The target is a phage tail assembly chaperone from Veillonella magna.

Target sequence: MAVNVQDLISKKESIEAKKKQTYDFDTSIGTVTATMPSLSFMAEMSTMDDTSEAEQFLVLSMITEPNLKDKELQQAYECVEPIDIVRKLFLPGEIGELTKAILRTAGFGKGIEAKLHDELKN

Starting nanobody, numbered sequentially: QVKLEESGGGSVQAGGSLRLSCAASGHTFRRAVMGWFRQVPGKEREGVARIIGFADYEWYADSVRDRFTISQDNAKNTVYLQMNSLKLEDTAIYYCTLGDLRTFSLREEKLVWGQGTQVTVSS

A model of the two together, with the target as the first chain:
């Protein structure tokens, strides 16, 4: 039976809160905390020509702890651009895996099966 | 066609302040990577600052960090460079630049450049 409109109205606050949740990820440098990308963020990123740069930009933008844009950290790793820190901290293959993990928090990679609607059993 | 118009340059004493403005026309602000470069005659251009507003991404050259602030006004399609505590070595031609997120690595050959505005700092 499909969800009904009144249930969705009553769940508004919990549905909205789920989109703001943060997640912990165990990486080679320790645990990092990230938030899920919004649809608008993903739309902007999808225009990037270089997949590797897009993944690094997503990782930089979504991680909230530690602060990867911290001035002292950036200087210690001799970053020219803020995004450089991503390549300097994480293993090369790890950047892609972390991207996938972050995207999974937004529902990417989760299968949704289609089933024929049975009007007789409605 | 994107066009950039810089303003706000001029002469100022060391320790003073100037605010540069750059109005962009003919671009979509959603993808804008706005920035400033400068060039001392006889030397190569160097990046000064850039901003990607939707991502809270700001970058500053070490030589201007904590003295210069880049900002943008989406309603006016304008980027600003507030230059405080100016030094003699800040004397240069300042160029506004516009890039697109598609070319995030900011390869200089893909940037749109303004005609430049002179900033002169005297003692």
């Amino acid at each position: 039976m499909a969800v009904n409109v009144q249930d969705l109205i009553s769940k508004k606050e919990s549905i909205e809160a789920k989109k703001k949740q943060t997640y912990d990820f165990d990486t080679s440098i320790g645990t990092v905390t990230a938030t899920m990308p919004s649809l608008s963020f993903m739309a902007e990123m999808s225009t990037m020509d270089d997949t590797s740069e897009a993944e690094q930009f997503l990782v930089l933008s979504m991680i909230t702890e530690p602060n990867l844009k911290d001035k002292e950290l950036q200087q210690a790793y001799e970053c020219v651009e803020p995004i450089d820190i991503v390549r300097k901290l994480f293993l090369p293959g790890e950047i892609g895996e972390l991207t996938k993990a972050i995207l999974r928090t937004a529902g990417f990679g989760k299968g949704i099966e289609a089933k024929l609607h049975d009007e007789l059993k409605n | 066609q994107v066009k950039l118009e810089e303003s706000g340059g001029g002469s100022v004493q060391a320790g003073g302040s100037l605010r540069l403005s750059c109005a962009a026309s003919g671009h979509t602000f959603r993808r804008a990577v706005m920035g400033w470069f400068r060039q001392v005659p006889g030397k190569e251009r160097e990046g000064v600052a850039r901003i990607i507003g939707f991502a809270d991404y700001e970058w500053y050259a070490d030589s201007v960090r904590d003295r210069f602030t880049i900002s943008q006004d989406n309603a006016k399609n304008t980027v600003y460079l507030q230059m405080n505590s100016l030094k003699l070595e800040d004397t240069a031609i300042y160029y506004c630049t516009l890039g697109d997120l598609r070319t995030f690595s900011l390869r200089e050959e893909k940037l749109v450049w303004g005609q430049g505005t002179q900033v002169t700092v005297s003692s």

All structures and binding outcomes here are computed predictions, not measurements.

## Round 1: Positions 31 and 101

What happens when the binder takes Arg31→His in CDR1 and Leu101→Arg in CDR3?

Prediction: The pair underperforms in silico, so the starting nanobody remains the working design. Arg31 rests against target Thr47, and Leu101 against target Glu44 and Met48. The variant has no reliably modelled pose. A charge may suit leucine's partly greasy site poorly, but either swap could be responsible.

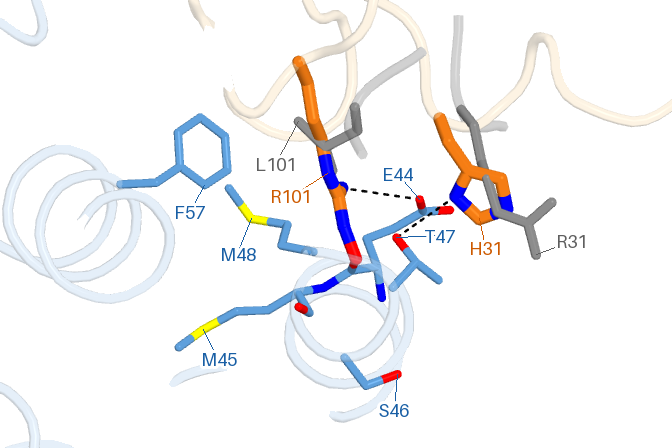
Leu101→Arg and Arg31→His near target Glu44, Thr47 and Met48, with old side chains gray, new ones orange and target residues blue. Only one of the repeated predictions is pictured each time, with dashes for its possible hydrogen bonds; only those that persist from model to model count as bonds in the text.

## Round 2: Position 57

How does Tyr57→Lys fare in the binder's CDR2?

Prediction: Predicted binding is weaker, and tyrosine stays. Its ring lies against target Leu60 and Pro82, and it hydrogen-bonds to Glu81. Lysine cannot be placed with confidence. Although its charge could complement Glu81, it probably cannot replace the ring's broad packing surface.

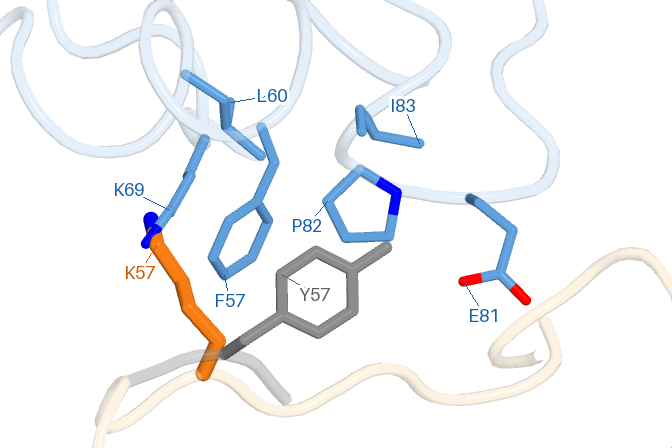
Tyr57→Lys, overlaid on the earlier pose, near target Leu60, Glu81 and Pro82.

## Round 3: Position 104

What does Phe104→Leu do in CDR3?

Prediction: The swap is predicted to destabilize the complex and is dropped. Phe104 sits on a hydrophobic patch formed by target Met48, Phe57 and Ile83. Leucine's contacts are uncertain, but being smaller and lacking a flat ring, it may cover that patch less well.

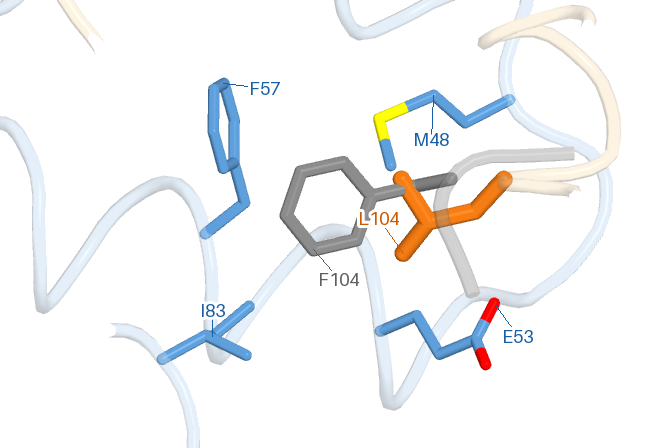
Phe104→Leu beside target Met48, Phe57 and Ile83.

## Round 4: Position 56

What follows when Asp56→Gln removes a negative charge from CDR2?

Prediction: A weaker binder is expected, so aspartate remains. Asp56 hydrogen-bonds through its backbone to target Lys69, and the variant has no dependable pose. Glutamine has the same backbone, so that bond alone does not explain the result. Aspartate's charge may help near the lysine.

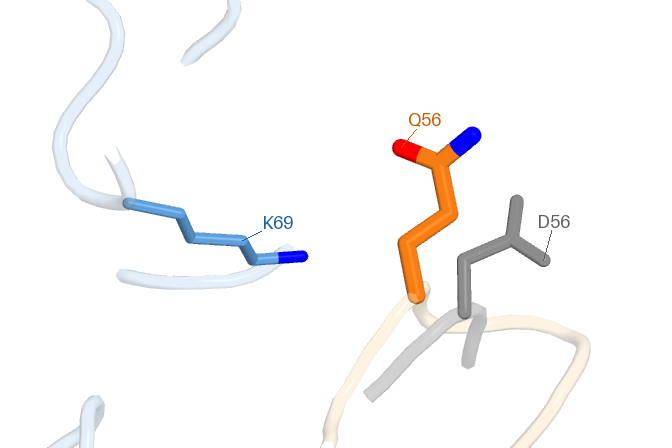
Asp56→Gln beside target Lys69.

## Round 5: Position 101

Does moving a side-chain branch, with Leu101→Ile, matter to the binder?

Prediction: Isoleucine underperforms in silico and is not kept. Leucine leans on target Glu44 and Met48, while the variant's placement is unresolved. The two are similarly hydrophobic, which points to shape: branching next to the backbone may fit this loop poorly.

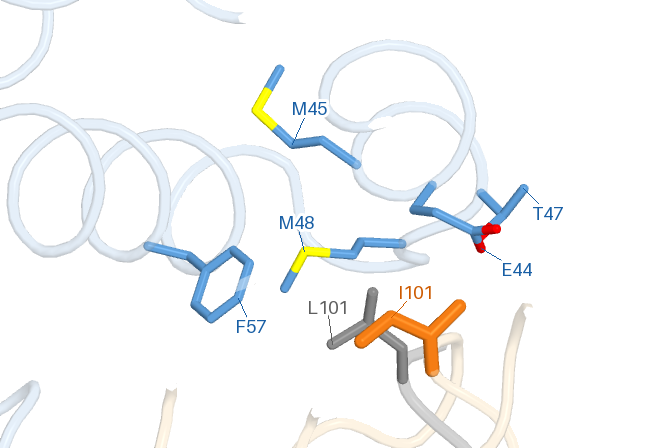
Leu101→Ile near target Glu44, Met48 and Phe57.

## Round 6: Position 104

How does the binder respond to a flexible side chain, with Phe104→Met?

Prediction: Modelled binding weakens, and phenylalanine stays. No trustworthy arrangement replaces the ring's contacts with target Met48, Phe57 and Ile83. Together with the leucine result, this suggests that hydrophobicity alone is not enough here.

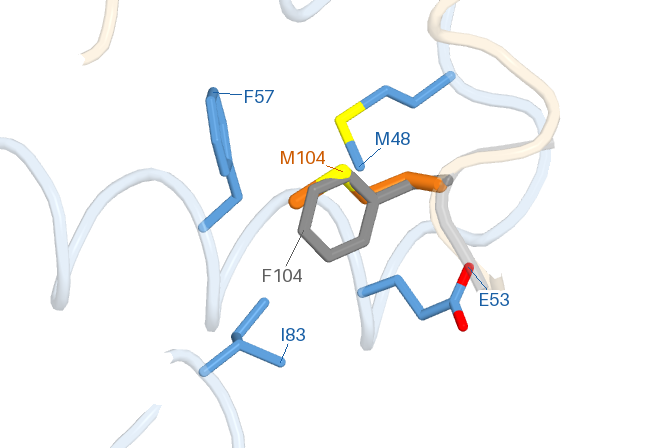
Phe104→Met among target Met48, Phe57 and Ile83.

## Round 7: Position 107

What comes of Arg107→Tyr, further along CDR3?

Prediction: The complex is predicted to be less stable, so arginine is retained. Arg107 has no consistent target partner at this stage, and the variant's pose is uncertain, so contacts do not explain the result. Losing a positive charge near an acidic surface is one possibility.

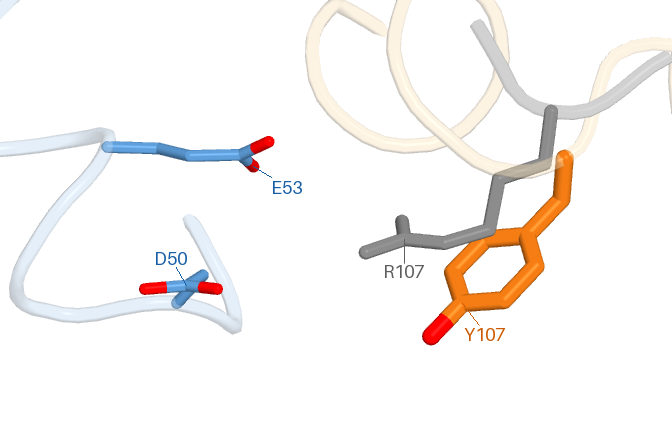
Arg107→Tyr, overlaid on the earlier pose, near target Asp50 and Glu53.

## Round 8: Position 104

What if Phe104→Gly removes this binder side chain altogether?

Prediction: The variant is expected to be a weaker binder and is set aside. It finds no convincing pose. Glycine has no side chain to lay against target Met48, Phe57 and Ile83, and it may also loosen the loop.

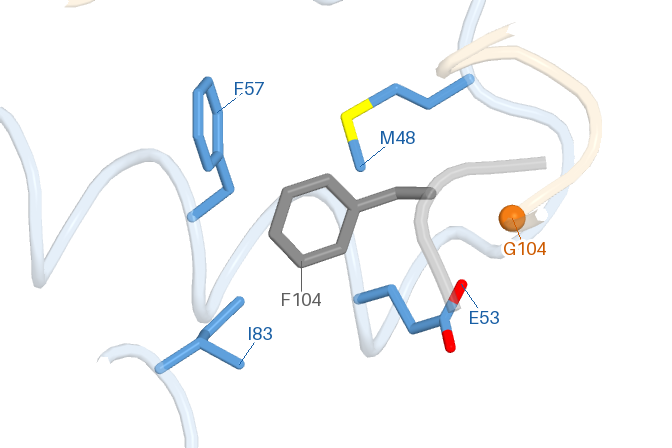
Phe104→Gly, overlaid on the earlier pose, near target Met48, Phe57 and Ile83.

## Round 9: Position 104

How does a small polar residue, through Phe104→Ser, suit the binder?

Prediction: It underperforms in silico, leaving the working design unchanged. Serine's contacts cannot be established, but a hydroxyl is an unlikely match for target Met48, Phe57 and Ile83. Leucine, methionine, glycine and serine all lack the aromatic ring this patch appears to favor.

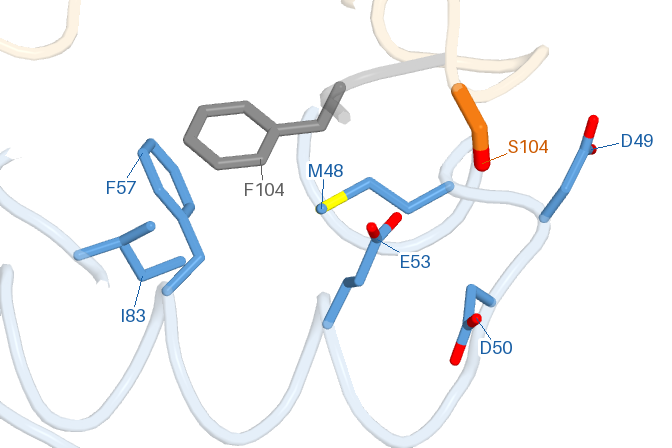
Phe104→Ser, overlaid on the earlier pose, near target Met48, Glu53 and Phe57.

## Round 10: Position 105

What is the effect of Ser105→Arg in CDR3?

Prediction: Predicted binding is stronger, and Arg105 enters the working design. Serine hydrogen-bonds to target Glu53, whereas arginine lies along it and forms a salt bridge. That pairing apparently outweighs the like charge of nearby target Arg87. Binder Tyr57 also gains contact with target Ile83.

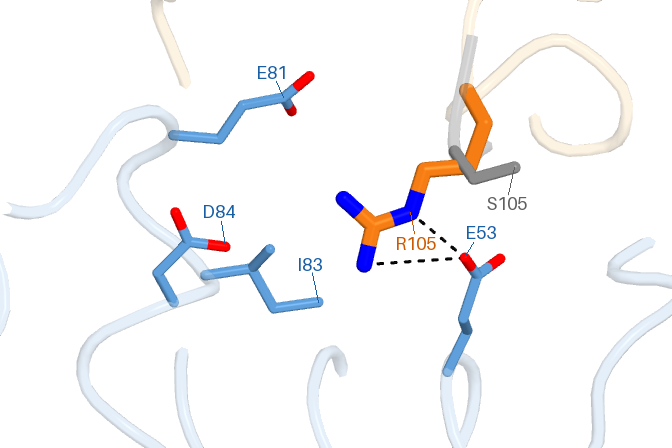
Ser105→Arg near target Glu53, Glu81 and Asp84.

## Round 11: Positions 58 and 101

How do the binder swaps Glu58→Tyr and Leu101→Met fare together?

Prediction: They outperform the working design in silico, and both carry forward. Residue 58 only grazes target Pro82 before and after. Met101 keeps leucine's current contacts with target Glu44, Met48 and Phe57, adding a backbone hydrogen bond to Thr47. An unbranched, nonpolar chain may settle better here, though removing Glu58's negative charge could also contribute.

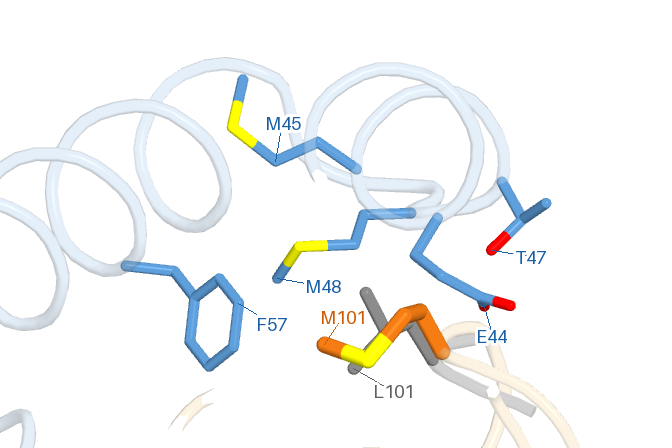
Leu101→Met near target Glu44, Thr47, Met48 and Phe57.

## Round 12: Position 105

What happens when Arg105→Tyr gives the binder a ring here?

Prediction: Predicted binding is far weaker, so arginine stays. In the working design it forms salt bridges with target Glu53 and Asp84. The tyrosine variant has no reliable pose, plausibly because a neutral ring cannot replace those charge pairs.

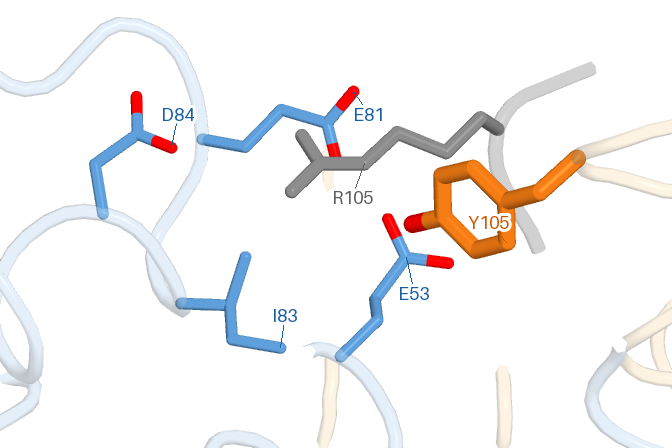
Arg105→Tyr, overlaid on the earlier pose, near target Glu53 and Asp84.

## Round 13: Position 102

What does shortening a CDR3 side chain with Arg102→Ser do?

Prediction: It is predicted to stabilize the complex and joins the working design. Arginine presses against target Thr47, while serine only brushes Thr47, Met48 and Asp49. Binder Asp100 now meets Thr47, and binder Arg31 and Phe104 lose contact with target Glu44 and Glu53, respectively. These shifts do not clearly explain the gain.

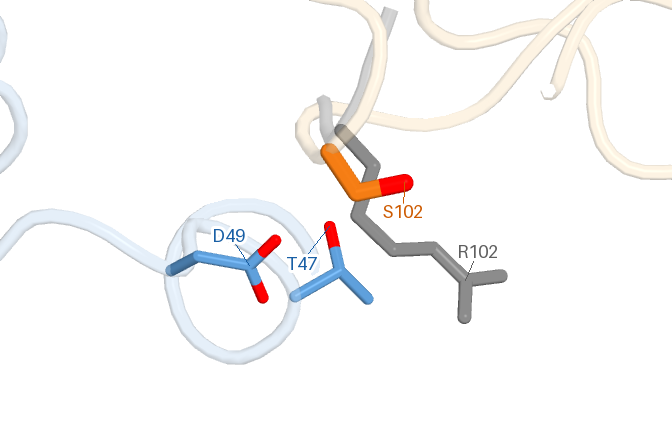
Arg102→Ser beside target Thr47 and Asp49.

## Round 14: Positions 32 and 57

What results from combining Ala32→Gly and Tyr57→Leu in the binder?

Prediction: A much weaker binder is expected, and neither swap is kept. Residue 32 hardly reaches target Glu44 either way. Leu57 retains contact with target Phe57, Leu60 and Pro82 and adds Lys69, but lacks tyrosine's Ile83 contact and Glu81 hydrogen bond. Binder Asp56 also loses its backbone bond to Lys69. These losses are a plausible cause, though glycine's flexibility may share the blame.

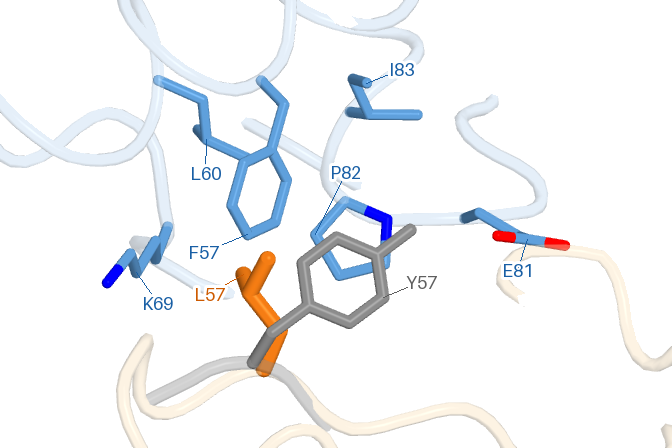
Tyr57→Leu near target Leu60, Lys69, Glu81 and Pro82.

## Round 15: Position 59

Does ring size matter in the CDR2 swap Trp59→Phe?

Prediction: Predicted binding is about the same, and the working design keeps tryptophan. Either ring rests against target Glu81, suggesting that the smaller one supplies enough surface.

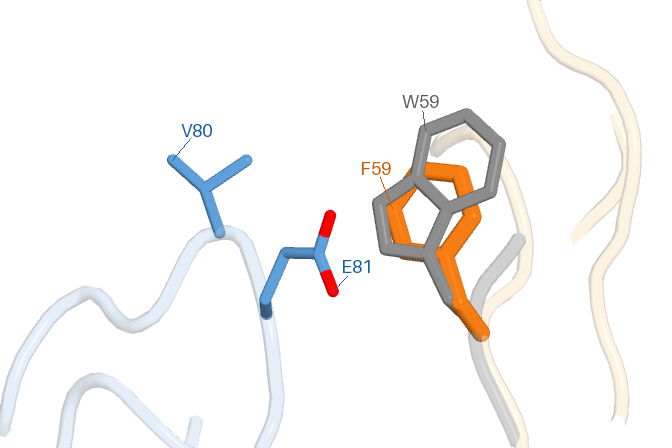
Trp59→Phe beside target Val80 and Glu81.

## Round 16: Position 54

How does enlarging a CDR2 ring with Phe54→Trp turn out?

Prediction: Tryptophan underperforms in silico and is dropped. Both rings contact target Phe41, Glu44 and Phe57. Binder Arg31 regains target Glu44, but binder Asp100's contact and Met101's hydrogen bond with target Thr47 disappear, as does a salt bridge from binder Arg105 to target Glu81. The extra bulk may nudge CDR3 out of position.

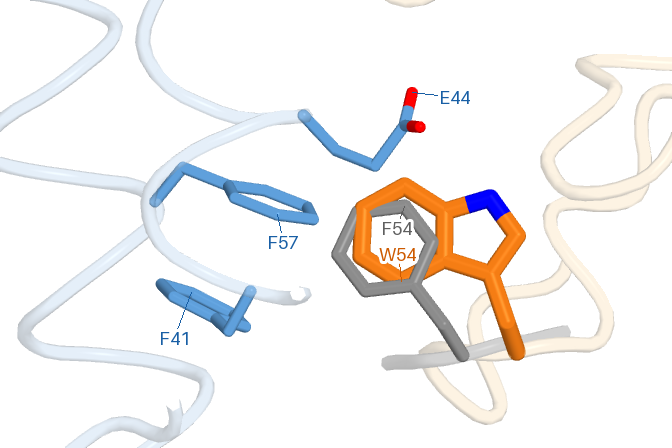
Phe54→Trp among target Phe41, Glu44 and Phe57.

## Round 17: Position 50

What changes with Arg50→Lys, which preserves the binder's charge?

Prediction: The variant is expected to be a stronger binder and becomes the working design. Both residues form a salt bridge with target Glu81. Elsewhere, binder Arg30 gains contact with target Ala43, and binder Tyr57 hydrogen-bonds to the backbone of target Ile83. The more compact lysine may let the surfaces seat better.

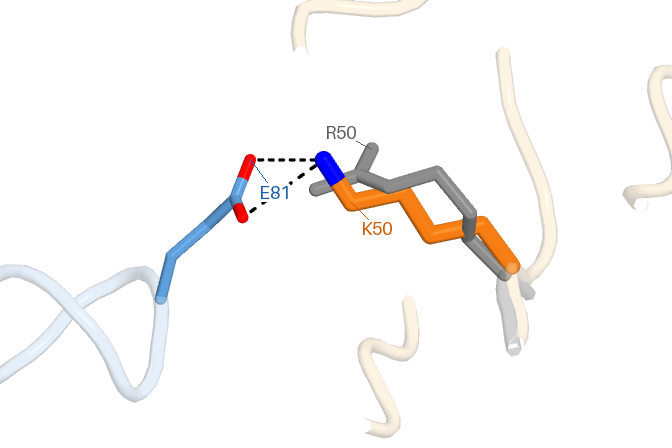
Arg50→Lys beside target Glu81.

## What this target wants

The best design carries Arg50→Lys, Glu58→Tyr, Leu101→Met, Arg102→Ser and Ser105→Arg. It far outperforms the starting nanobody in silico, with a confidently modelled interface.

Final sequence: QVKLEESGGGSVQAGGSLRLSCAASGHTFRRAVMGWFRQVPGKEREGVAKIIGFADYYWYADSVRDRFTISQDNAKNTVYLQMNSLKLEDTAIYYCTLGDMSTFRLREEKLVWGQGTQVTVSS

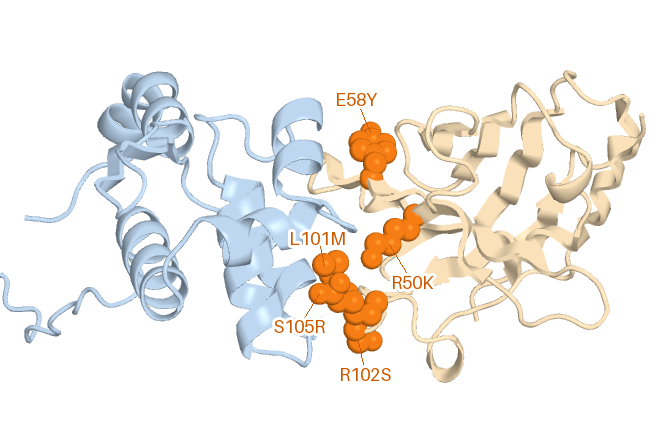
The final complex, with the target pale blue, the binder pale orange and side chains that differ from the start as orange spheres.

The predictions favor an aromatic core around target Phe57. Binder Phe54 also covers target Phe41, binder Phe104 covers target Met48 and Ile83, and binder Tyr57 combines packing with hydrogen bonding. Methionine fits alongside at binder position 101, though its benefit is never isolated, and position 59 accepts tryptophan or phenylalanine.

Around that core, they favor positive charges facing the target's acids: binder Lys50 pairs with Glu81, and binder Arg105 with Glu53 and Glu81. In the final model, binder Arg107 and Lys110 also pair with target Asp49, while binder Asp66 meets target Lys71. A small serine suits binder position 102, bonding backbone to backbone with target Thr47.

The predictions argue against removing the binder's rings at 57 or 104, enlarging the ring at 54, placing isoleucine at 101 or glutamine at 56, and trading arginine for tyrosine at 105 or 107.